Mutating a nanobody against a bacterial acylphosphatase

The target was a bacterial acylphosphatase: MATHLHITGIVQGVGYRASFDAEARRLNLSGWVRNRRDGSVEALVDGPAEAIENIIAWSRRGPSLARVTDVHVSVVDSPPPHPGRFEVLPTA

The starting nanobody, numbered sequentially rather than by an antibody scheme, was: QWQLVESGGGLVQAGGSLRLSCTASGFTFPIFLMGWYRQTAGNEREWVAFIFRRGLAVYADSVEGRFTISRDNAKNTVYLQMNSLKPEDTAVYYCAAREASSGPQSSPLYWGQGTPVTVSS

All structures and binding outcomes here were computed predictions, not lab measurements.

The first step was Y59F in the binder's CDR2, where the tyrosine only grazed target V73. The binder bearing Y59F was predicted to perform like the parent sequence, meaning the best design so far, and was not kept. Phenylalanine grazed V73 too, so the hydroxyl probably contributed little.

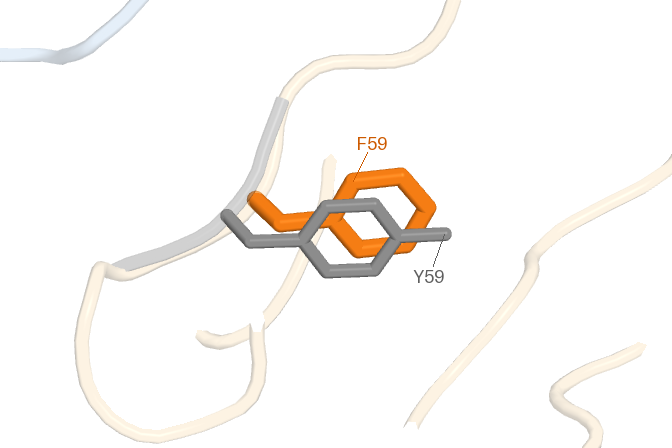
Y59F, with the old side chain gray and the new one orange; target residues, blue in close-ups, are too distant to appear. Throughout, dashed lines are the polar contacts of just the one model drawn; the description keeps to bonds found in a majority of the models.

Next came F52R in CDR2, replacing a ring that rested against target A49, I52 and E53. The modelled complex was likely looser than with the parent sequence, so F52 stayed. No reliable pose emerged, and this helical patch may be too nonpolar for arginine despite the nearby glutamate.

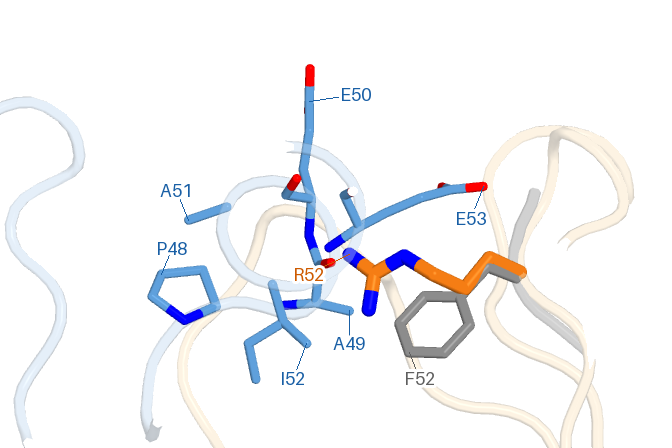
F52R laid onto the earlier pose, with target residues P48 through E53.

R54M changed a CDR2 arginine that lay against target E53, made a backbone hydrogen bond to it, and hydrogen-bonded to target N54. In the prediction, the variant seemed to bind about as strongly as the parent sequence, which was retained. Methionine kept both E53 contacts but lost N54. The pose shifted, bringing binder F32 against target E50 and binder E44 near the like-charged target D77, so gains and losses may have cancelled.

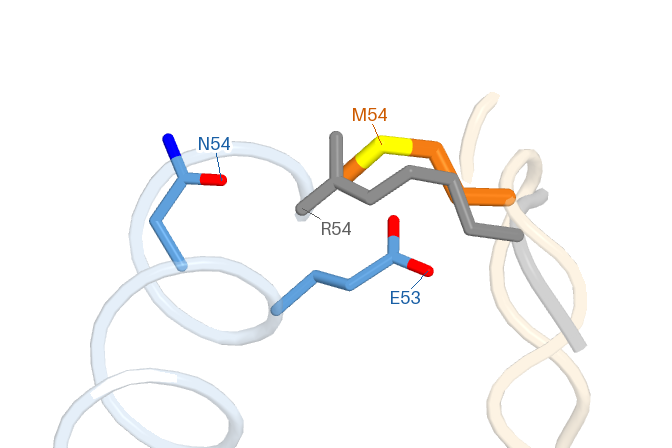
R54M beside target E53 and N54.

L56I altered a CDR2 leucine that packed against the target's I56. The binder bearing it was predicted to outperform the parent sequence, and L56I was carried forward. Isoleucine reached target E53 as well as I56, and binder G55 gained a backbone hydrogen bond to E53. Branching closer to the backbone probably seated the loop better against the helix.

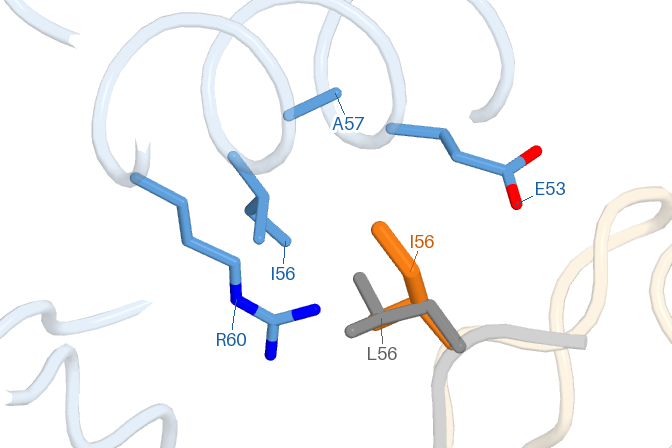
L56I with target E53, I56, A57 and R60.

V58L lengthened a CDR2 valine lying across the target strand at V73, S74 and V75. The computed complex was likely no different in strength from that of the parent sequence, and valine stayed. Leucine contacted only V73, while binder R54 gained a salt bridge to target E50, perhaps offsetting the narrower contact.

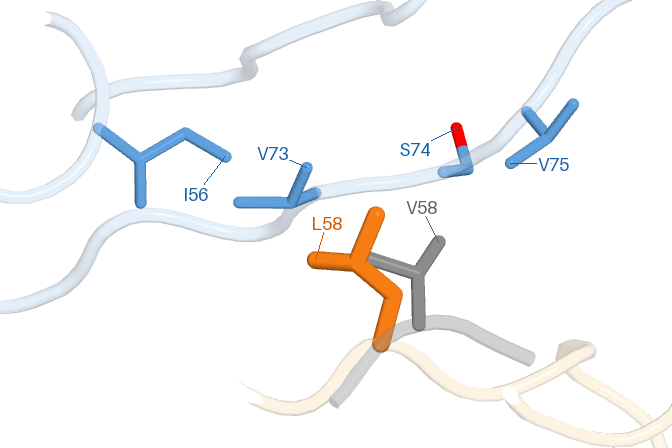
V58L with target I56, V73, S74 and V75.

In CDR3, Q105S shortened a glutamine that by then just brushed target M1. The variant seemed, as modelled, to bind about as strongly as the parent sequence and was set aside. Serine made no consistent target contact, though binder W47 picked up target S74. Position 105 apparently carried little load.

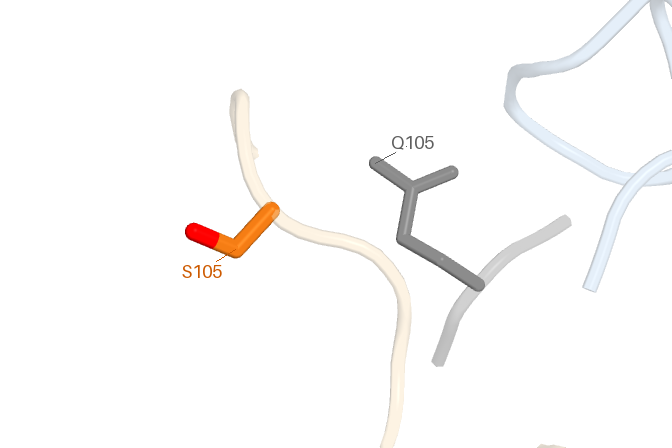
Q105S, with the old binder laid onto the new pose and no target residue near enough to draw.

P104E replaced a CDR3 proline that sat against target D46. The binder bearing P104E outperformed the parent sequence in the prediction and took its place. Glutamate only skimmed target P48, but the pose moved. Binder F32 met target E50, binder W47 met target S74, and binder D61 hydrogen-bonded to target H72. The salt bridge from binder R53 to target E50 was lost, as was the backbone hydrogen bond between binder A100 and target A49. The benefit probably came from this reseating more than from any contact of the glutamate itself.

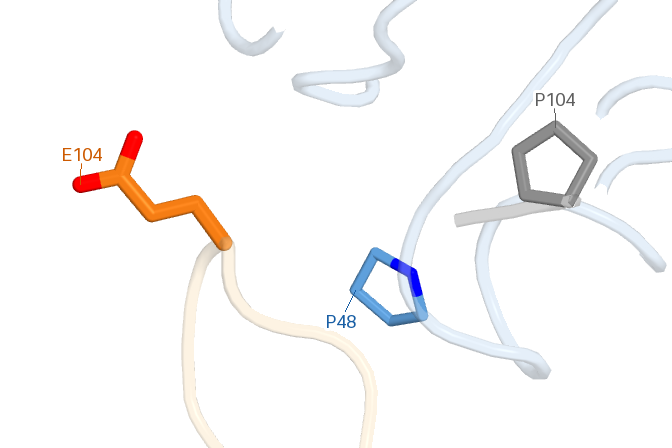
P104E near target P48, with the old binder laid onto the new pose.

E104D then took one methylene out of that glutamate at the edge of target P48. The predicted complex was likely looser than with the parent sequence, so E104 remained. Aspartate lightly touched target D46, and the pose shifted again. Negative charge alone was apparently insufficient, and the shorter side chain may have held its charge unfavorably near D46.

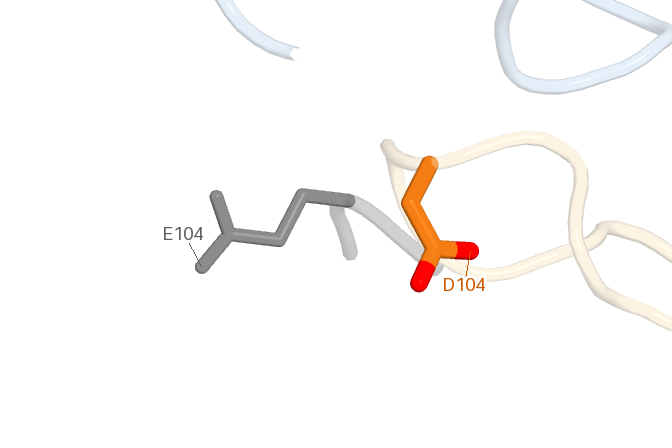
E104D, with the old binder laid onto the new pose and no target residue within drawing range.

R54K exchanged an arginine that now had a salt bridge to target E53 on top of its earlier contacts with E53 and N54. The variant seemed to bind less strongly than the parent sequence in the model and was dropped. Lysine kept the packing and backbone hydrogen bond at E53 but lost the salt bridge and the N54 bond, and binder I56 lost contact with target A57. A single amine probably could not reproduce the guanidinium's reach and hydrogen bonding.

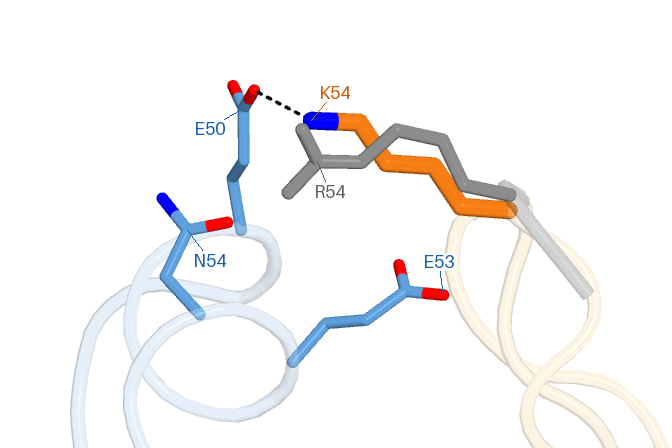
R54K with target E50, E53 and N54.

R98G removed a CDR3 side chain that made only glancing contact with target M1 and G47. The binder bearing it was predicted to underperform the parent sequence by a wide margin and was discarded. It could not be placed with confidence. Such light contacts do not explain so large a loss, though glycine may have loosened the loop.

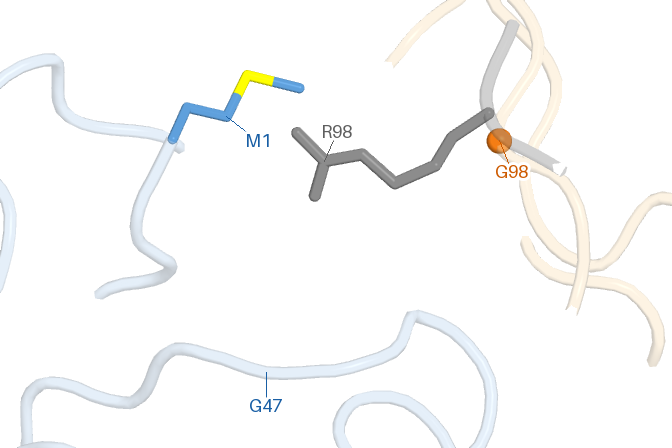
R98G near target M1 and G47.

R98I put a branched hydrophobic residue in place of the same arginine on the fringe of target M1 and G47. The modelled complex was likely far looser than with the parent sequence, and R98 stayed. Again there was no dependable pose. Since isoleucine is conformationally restricted, flexibility cannot readily explain both results. Arginine might support the shape of CDR3 or complement the acidic target surface nearby.

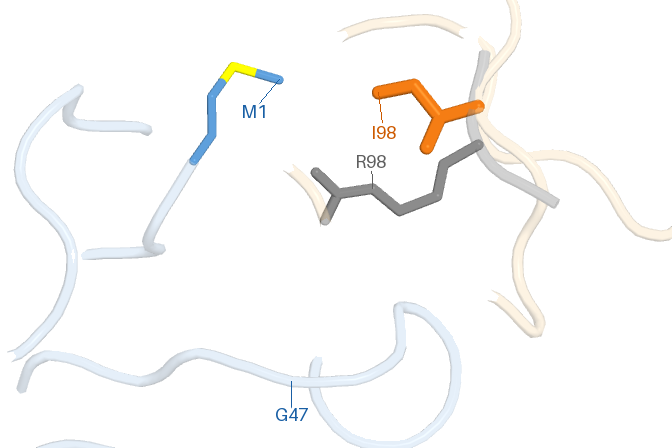
R98I near target M1 and G47.

R54A cut back the arginine that engaged target E53 and N54. In the prediction, this variant seemed to bind far less strongly than the parent sequence, and it was rejected. Alanine retained only the backbone hydrogen bond to E53, and binder I56 came away from target A57. A new salt bridge between binder R98 and target D46 apparently could not make up for the missing side chain.

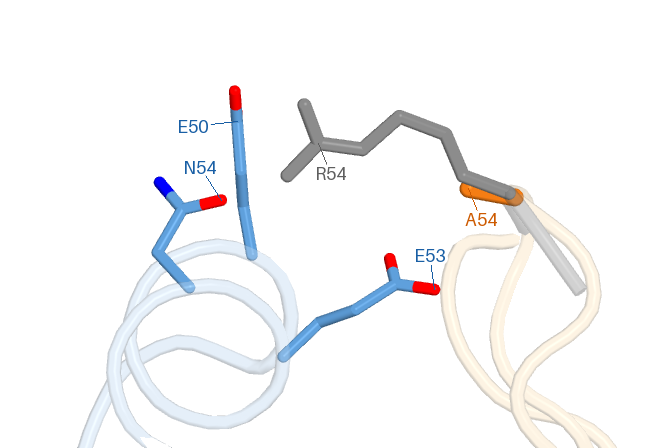
R54A with target E50, E53 and N54.

R54N placed a short amide where arginine had spanned target E53 and N54. The binder bearing it was computed to fall far short of the parent sequence, which stood. No trustworthy pose was found. Reach seems to matter here, since both short residues fared much worse than lysine or methionine, although methionine was tested on an earlier parent sequence.

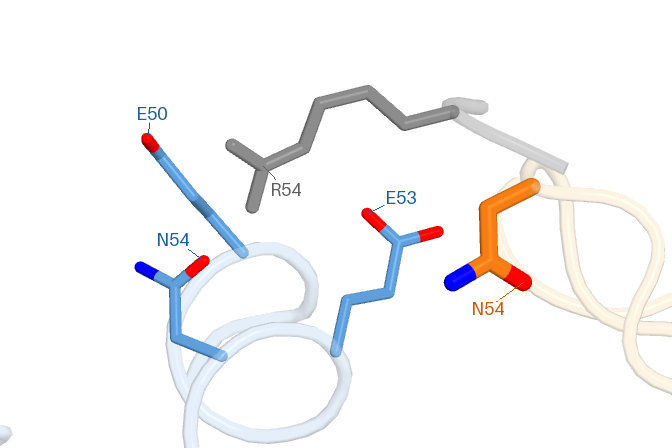
R54N with target E50, E53 and N54.

V58I enlarged the CDR2 valine, which at this point packed only against target V73. The predicted complex was likely far tighter than with the parent sequence, and V58I was carried forward. Isoleucine contacted the same residue, so the contacts alone do not explain the gain. It may have filled space while preserving valine's beta branching, which leucine had lacked.

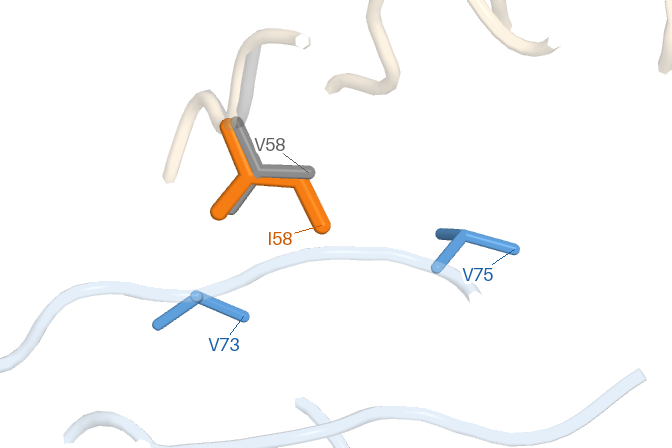
V58I with target V73 and V75.

F52M replaced the ring that now covered target A49, I52, E53 and I56. As modelled, the variant seemed to bind much less strongly than the parent sequence and was not kept. Methionine lost A49 but held the others. Binder F32 moved from target E50 to E53, binder L33 and R98 settled against target M1, and binder E44 left target D77, while binder G55 lost its backbone hydrogen bond to target E53. A flexible chain probably braced the helix less well than a flat ring.

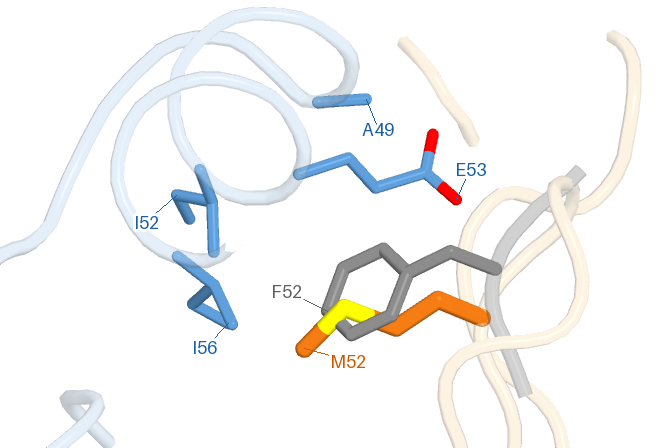
F52M with target A49, I52, E53 and I56.

F52L put leucine in place of the same ring over target A49, I52, E53 and I56. The binder bearing it was predicted to underperform the parent sequence badly, so phenylalanine stayed. Its pose was uncertain, suggesting that hydrophobicity alone was not enough here.

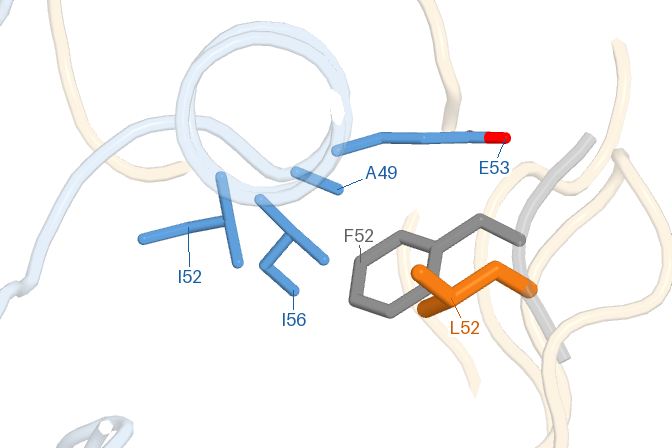
F52L with target A49, I52, E53 and I56.

I58Y introduced an aromatic ring where isoleucine met target V73. The computed complex was likely much looser than with the parent sequence, and I58 was retained. No convincing pose formed. Tyrosine was probably too bulky or too polar for a site that had accepted valine, leucine and isoleucine.

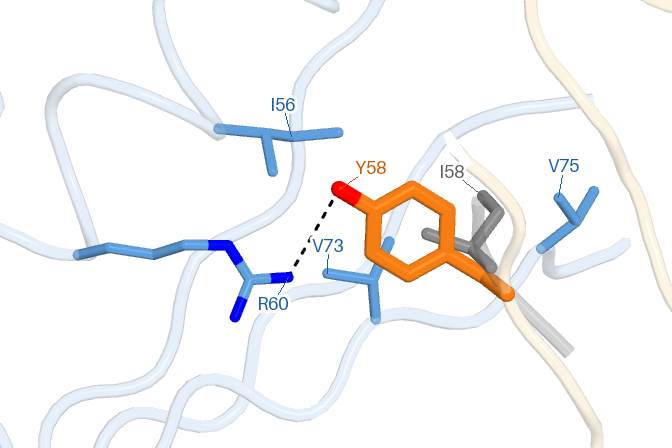
I58Y with target I56, R60, V73 and V75.

F52I swapped the ring against target A49, I52, E53 and I56 for a beta-branched side chain. The variant seemed to bind far less strongly than the parent sequence in the prediction and was dropped. It had no well-defined pose, and like the other replacements, isoleucine presumably could not supply phenylalanine's broad, flat face.

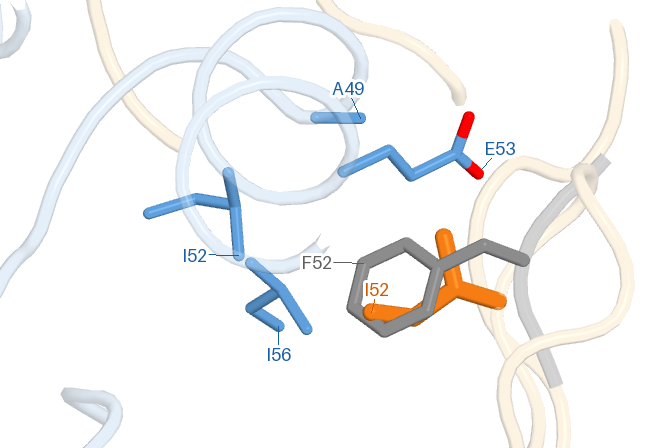
F52I with target A49, I52, E53 and I56.

The best design carried L56I, V58I and P104E, had a confidently modelled interface, and was predicted to bind far better than the start: QWQLVESGGGLVQAGGSLRLSCTASGFTFPIFLMGWYRQTAGNEREWVAFIFRRGIAIYADSVEGRFTISRDNAKNTVYLQMNSLKPEDTAVYYCAAREASSGEQSSPLYWGQGTPVTVSS

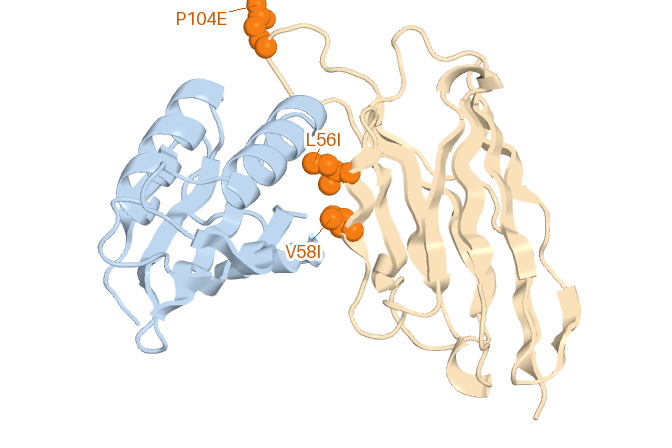
The whole final complex, with the target pale blue, the binder pale orange and the side chains changed by L56I, V58I and P104E as orange spheres.

For this target, the predictions favor a binder whose CDR2 packs closely against the target's helix from A49 to A57 and its strand around V73. On the binder, they favor phenylalanine at 52, isoleucine at 56 and 58, and a long side chain at 54, where arginine can engage both target E53 and N54. Binder F32, W47, F50 and D61 supplied surrounding contacts but were never varied. In CDR3, the predictions favor arginine at 98 and glutamate at 104, even though both hardly touch the target. They argue against aliphatic residues or arginine at 52, short residues or lysine at 54, tyrosine at 58, glycine or isoleucine at 98, and aspartate at 104.